# Nanobody variants against a bacterial metallopeptidase family protein

The target is a bacterial metallopeptidase family protein.

Target sequence: MNRTGFEKLVDQAIRELPREFRKKLSNVVVMVEASPSDELLDELEVPPGDTLFGLYEGTPLTERGFESPLYPDRIRIFQDPIEEECENEDEIKEEIKTTIVHEVAHFFGLDDDYLETLGY

Starting nanobody, numbered sequentially: EVQLLESGGGEVQPGGSLRLSCAASGFTFRRARMSWYRQAPGKQREWVSVINNNGRTFYAESVKGRFTISRDNAKNTLYLQMSSLRAEDTAVYYCAKSIYPGGGFETYWGQGTLVTVKP

All structures and binding effects here come from predicted complexes and their scoring, not from measurement.

## Trial 1: R31W/R56S

In the starting design, the first baseline, CDR1 residue R31 grazes target E116, G119 and Y120, while CDR2 residue R56 forms salt bridges with target E87 and E91. R31W/R56S is inferior by the score and yields no reliable pose. Removing positive charge from an acidic interface may be responsible.

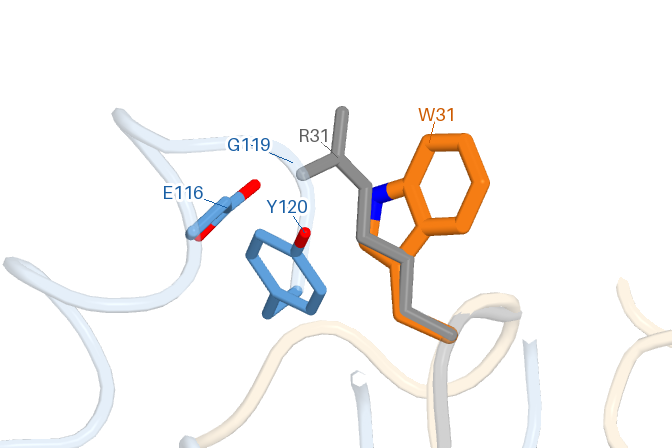
R31W overlaid on the baseline pose near target E116, G119 and Y120, with the old side chain gray, the new one orange and target residues blue. Only one of the repeated predictions is pictured each time, with dashes for its possible hydrogen bonds; the text counts only contacts that most of the models share.

## Trial 2: R56F/Y100R

This trial replaces R56 together with CDR3 residue Y100, which lies against target F53, T98 and H102 and hydrogen-bonds to E95. The pair is predicted to be damaging, and its placement is uncertain. Phenylalanine cannot reproduce the R56 salt bridges, although either change could be at fault.

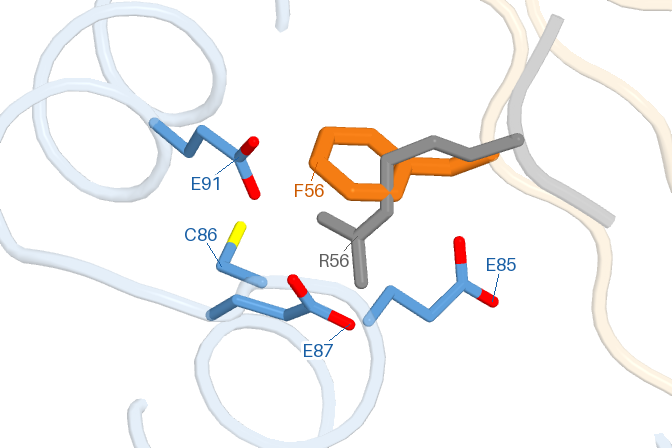
R56F overlaid on the baseline pose beside target E85, C86, E87 and E91.

## Trial 3: R33L/F105L

Leucines replace R33 in CDR1, which pairs with target E85, and F105 in CDR3, which rests on target H102. The score ranks the variant inferior. No dependable complex emerges, possibly because the R33 salt bridge is gone.

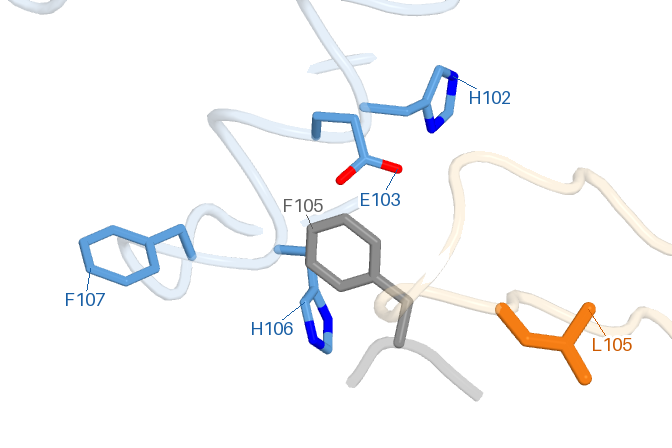
F105L with target H102, E103, H106 and F107.

## Trial 4: R56G/I99V

These changes remove the R56 side chain from target E87 and E91 and shorten CDR3 residue I99, which contacts target H102. They are predicted to be damaging, leaving the pose unresolved. Repeated setbacks on replacing R56 suggest that its charge matters, but none isolates it.

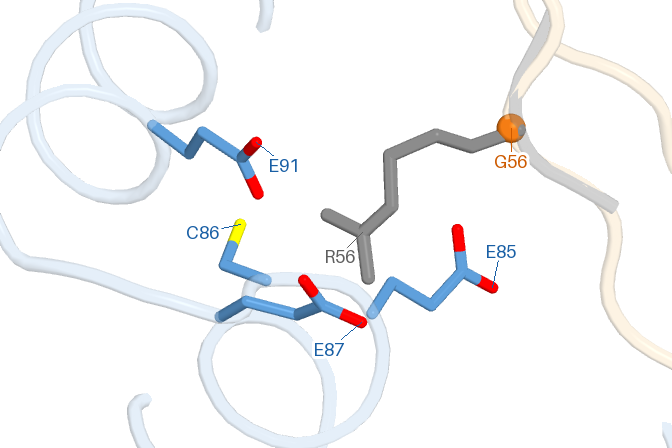
R56G overlaid on the baseline pose near target E85, C86, E87 and E91.

## Trial 5: N54F

N54 in CDR2 has no consistent contact with the target. Phenylalanine here is far superior by the score and enters the baseline. The ring lies against target E91 and E94, probably covering the nonpolar stems of these helical glutamates. Elsewhere, binder R31 gains a hydrogen bond to the target G119 backbone, and R33 a salt bridge with target D50.

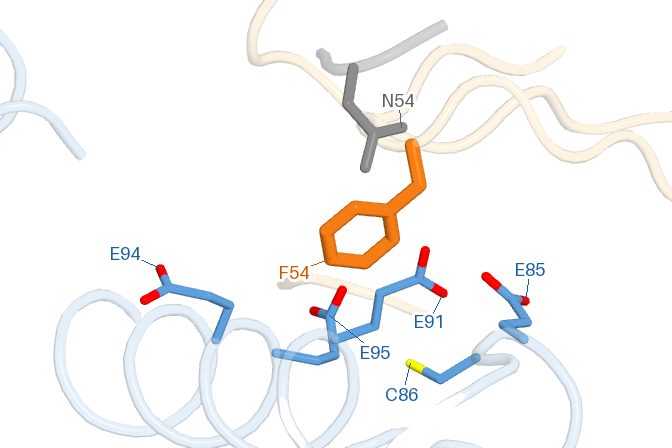
N54F among target E85, C86, E91, E94 and E95.

## Trial 6: F58R/F105L

F58 in CDR2 sits against target E84 and E85, and F105 now touches target L44. Changing both is predicted to be advantageous, and both changes are carried forward. R58 keeps the packing and adds a salt bridge to E85, whereas L105 makes no lasting contact. Binder Y100 and P101 gain contacts with target F53 and L52, respectively. Better charge matching is a plausible reason, though the changes are not separated.

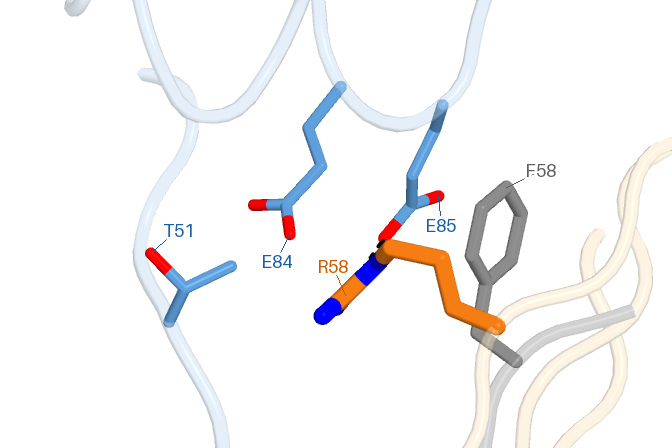
F58R beside target T51, E84 and E85.

## Trial 7: I99Y

Tyrosine replaces binder I99, which leans on target H102. The result is far inferior by the score. Y99 finds no steady partner, and binder T28, Y37 and Q44 lose contacts with target E116, D50 and P48, respectively. The larger ring probably fits poorly and disturbs the wider interface.

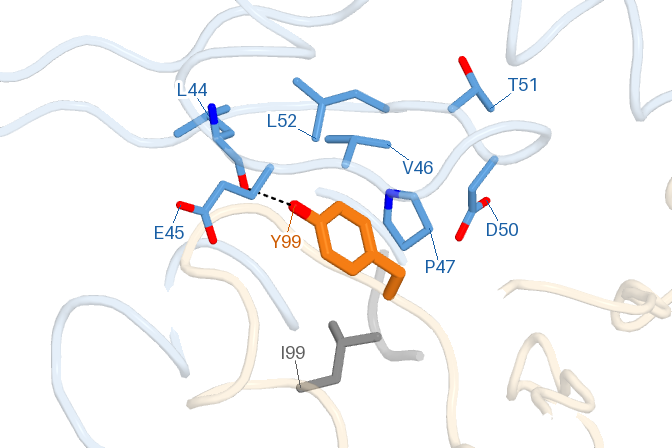
I99Y, with the old binder overlaid on the new pose, near target L44 to P47 and D50 to L52.

## Trial 8: N53R/G102T

N53 in CDR2 only brushes target E95, as G102 in CDR3 does target L52, L55 and E103. N53R/G102T is superior by the score and becomes the baseline. R53 forms a salt bridge with target E95 and hydrogen-bonds to T98 and the E94 backbone, while binder T102 remains marginal. Binder F54 also reaches E95, and Y108 loses packing against target D112. The contacts suggest that arginine suits this acidic helix, but it is not tested alone.

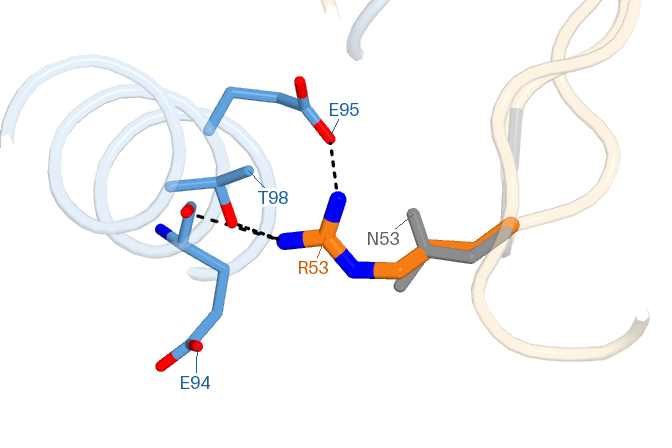
N53R with target E94, E95 and T98.

## Trial 9: R33W/Y100H

In the baseline, R33 pairs with target E85 and Y100 rests on target T98. Replacing them is predicted to be severely damaging. No trustworthy pose results; the lost charge and added bulk at position 33 are possible causes, though H100 may contribute.

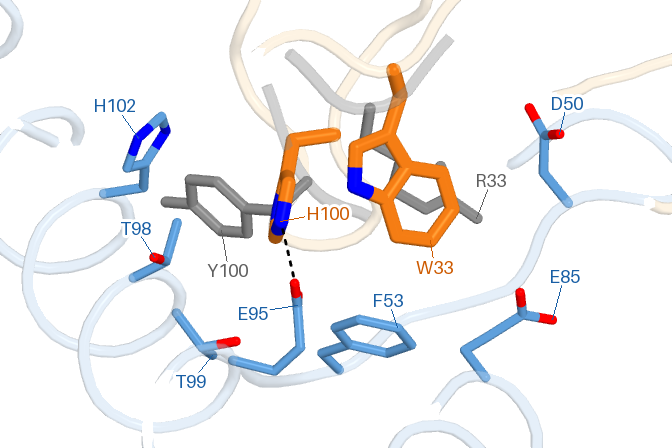
R33W/Y100H near target D50, F53, E85, E95, T98 and H102.

## Trial 10: Y100T/Y108S

Two CDR3 tyrosines change: Y100, against target T98, and Y108, hydrogen-bonded to target D112. The pair is predicted to be tolerated, and the baseline stands. T100 contacts target T98, T99 and H102, with a hydrogen bond to T99, while S108 disengages. Binder E106 also engages H102, so gains may offset the loss.

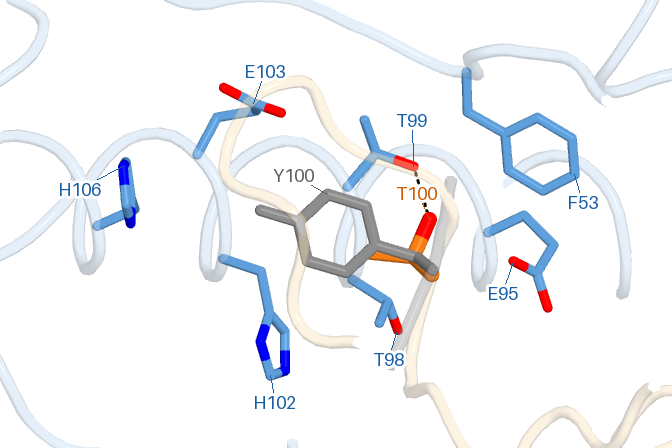
Y100T near target F53, E95, T98, T99 and H102.

## Trial 11: R58Y

Binder R58 lies along target E84 and E85, forming a salt bridge with the latter. By the score, tyrosine is far inferior. Y58 hydrogen-bonds to the E84 backbone and binder N52 gains contacts with E85, but binder Y37 loses target D50 and R31 loses its salt bridge to target E116. A rigid, neutral ring may suit this acidic site less than a flexible, positive chain.

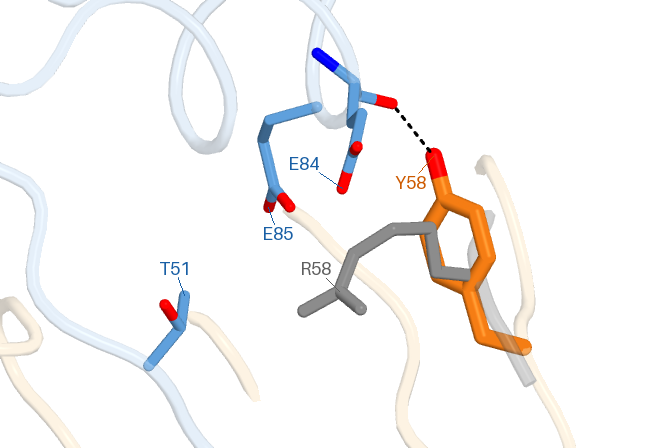
R58Y next to target T51, E84 and E85.

## Trial 12: T102R/G104S

In CDR3, T102 skims target L52, G54 and E103, and G104 skims target E103 and H106. The variant is about level by the score and is not adopted. R102 gains a salt bridge with E103, and S104 lightly touches target L44 and E45. Contacts lost by binder R31, P101 and Y108 may cancel the benefit.

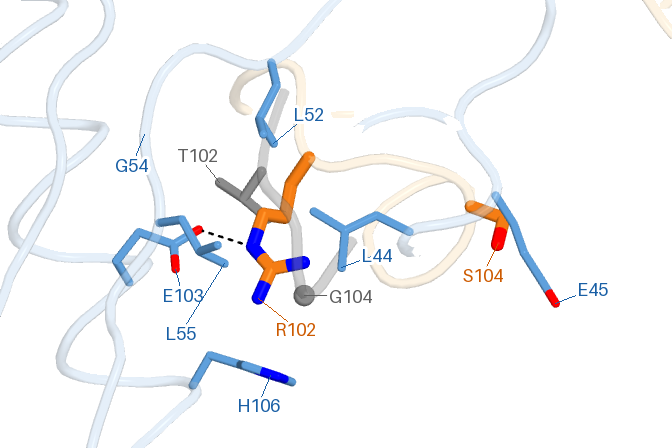
T102R/G104S with target L44, E45, L52, G54, E103 and H106.

## Trial 13: R33I/I99T

This trial alters R33, the partner of target E85, and I99, the neighbor of target H102. The combination is predicted to be highly damaging, and no pose is reliable. It removes a positive charge and makes a nonpolar contact more polar, either of which could explain the decline.

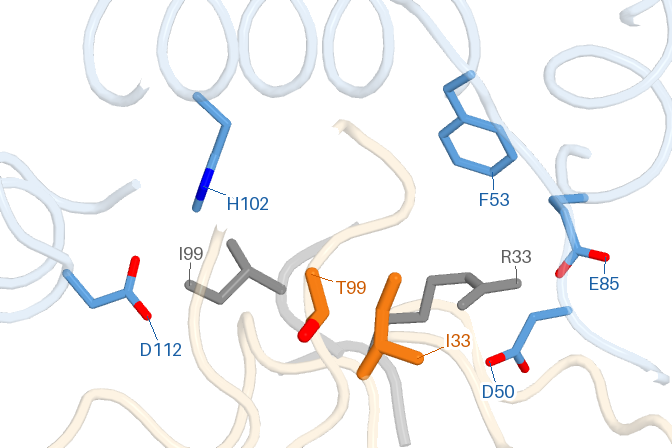
R33I/I99T near target D50, F53, E85, H102 and D112.

## Trial 14: R58L/Y100G

Binder R58 bridges to target E85, and Y100 touches target T98. Their replacement is predicted to be tolerated, without displacing the baseline. L58 still lies against target E84 and E85, while G100 has no stable contact. The pose shifts, bringing binder P101 onto T98 and I99 onto target V46. The salt bridge at position 58 thus appears dispensable here, perhaps because leucine preserves the packing that tyrosine loses.

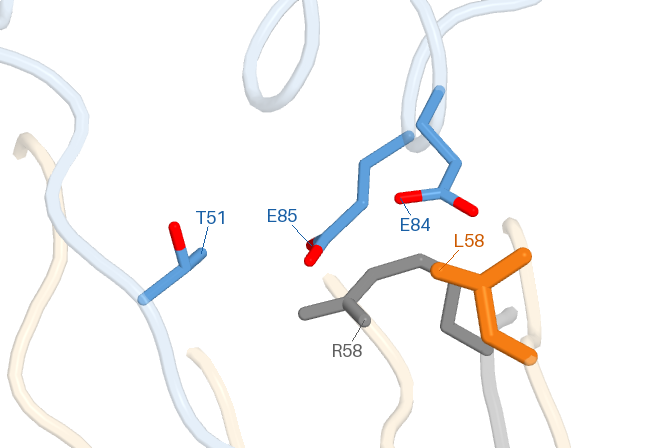
R58L alongside target T51, E84 and E85.

## Trial 15: F54W/Y100A

Binder F54 covers target E91, E94 and E95, and Y100 meets target T98. F54W/Y100A is roughly equivalent by the score, so the baseline is retained. W54 keeps E91 and E94, and A100 contacts target F53 and T99. Either ring seems adequate at position 54, while position 100 apparently needs none.

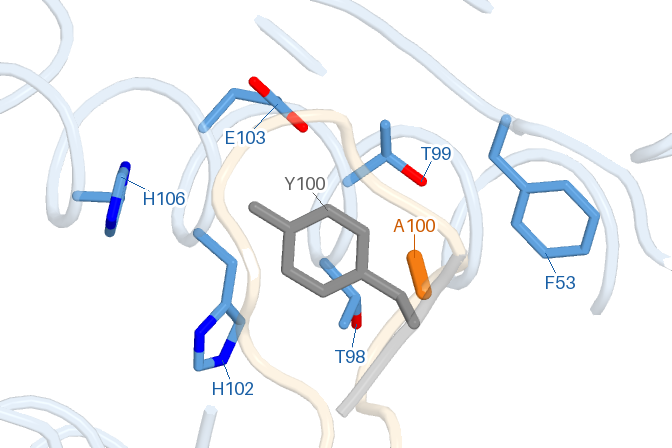
Y100A among target F53, T98, T99 and H102.

## Trial 16: R53S/R58F

Binder R53 engages target E94, E95 and T98, and R58 engages target E84 and E85. Exchanging both arginines is inferior by the score. In a shifted pose, S53 has no regular partner, F58 rests on E85, and binder T28 and R31 lose their bonds to target E116. Reduced charge complementarity is a likely cause, with each change's share unknown.

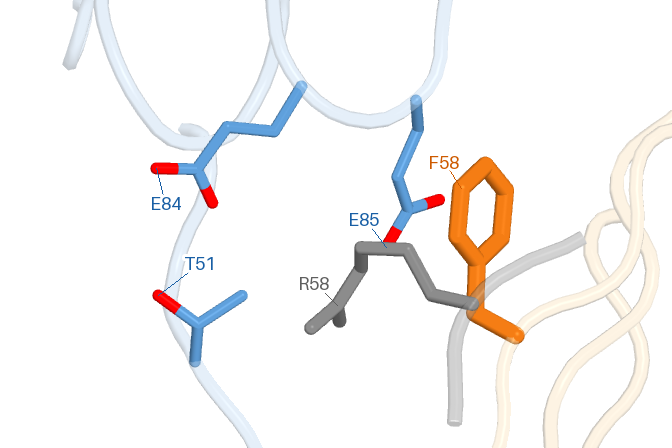
R58F near target T51, E84 and E85.

## Final design: N53R/N54F/F58R/G102T/F105L

The best design combines the changes from trials 5, 6 and 8. It is far superior to the start by the score, and its interface is confidently predicted.

Final sequence: EVQLLESGGGEVQPGGSLRLSCAASGFTFRRARMSWYRQAPGKQREWVSVINRFGRTRYAESVKGRFTISRDNAKNTLYLQMSSLRAEDTAVYYCAKSIYPTGGLETYWGQGTLVTVKP

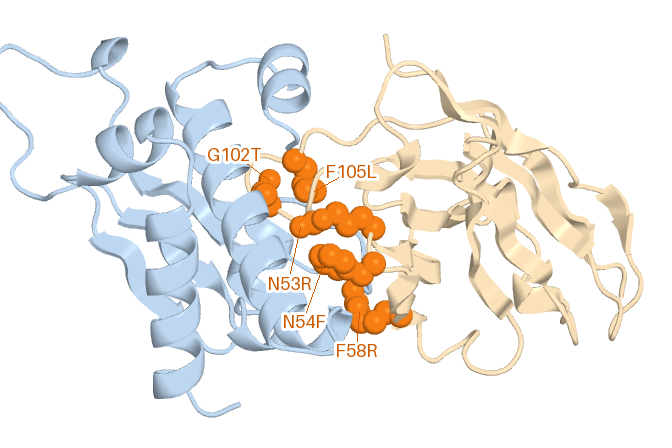
The final complex, with the target pale blue, the binder pale orange and side chains that differ from the start as orange spheres.

## What the target favors

The predictions favor a positively charged binder surface facing the target's glutamates: R33 and R58 at target E85, R56 at E87 and E91, R53 at E95, and R31 at E116. The clearest single gain is an aromatic side chain at binder position 54, against target E91 and E94. Isoleucine suits position 99, beside target H102. Framework residues Y37, Q44 and W47 contact the target loop from P47 to D50, although they are not varied.

Binder position 100 accepts small residues in the combinations tried, and position 58 accepts leucine alongside Y100G. Extra charge does not always help, as T102R/G104S shows. The predictions argue against tyrosine at position 58 or 99 and, on the evidence of paired changes only, against giving up R33, R53 or R56.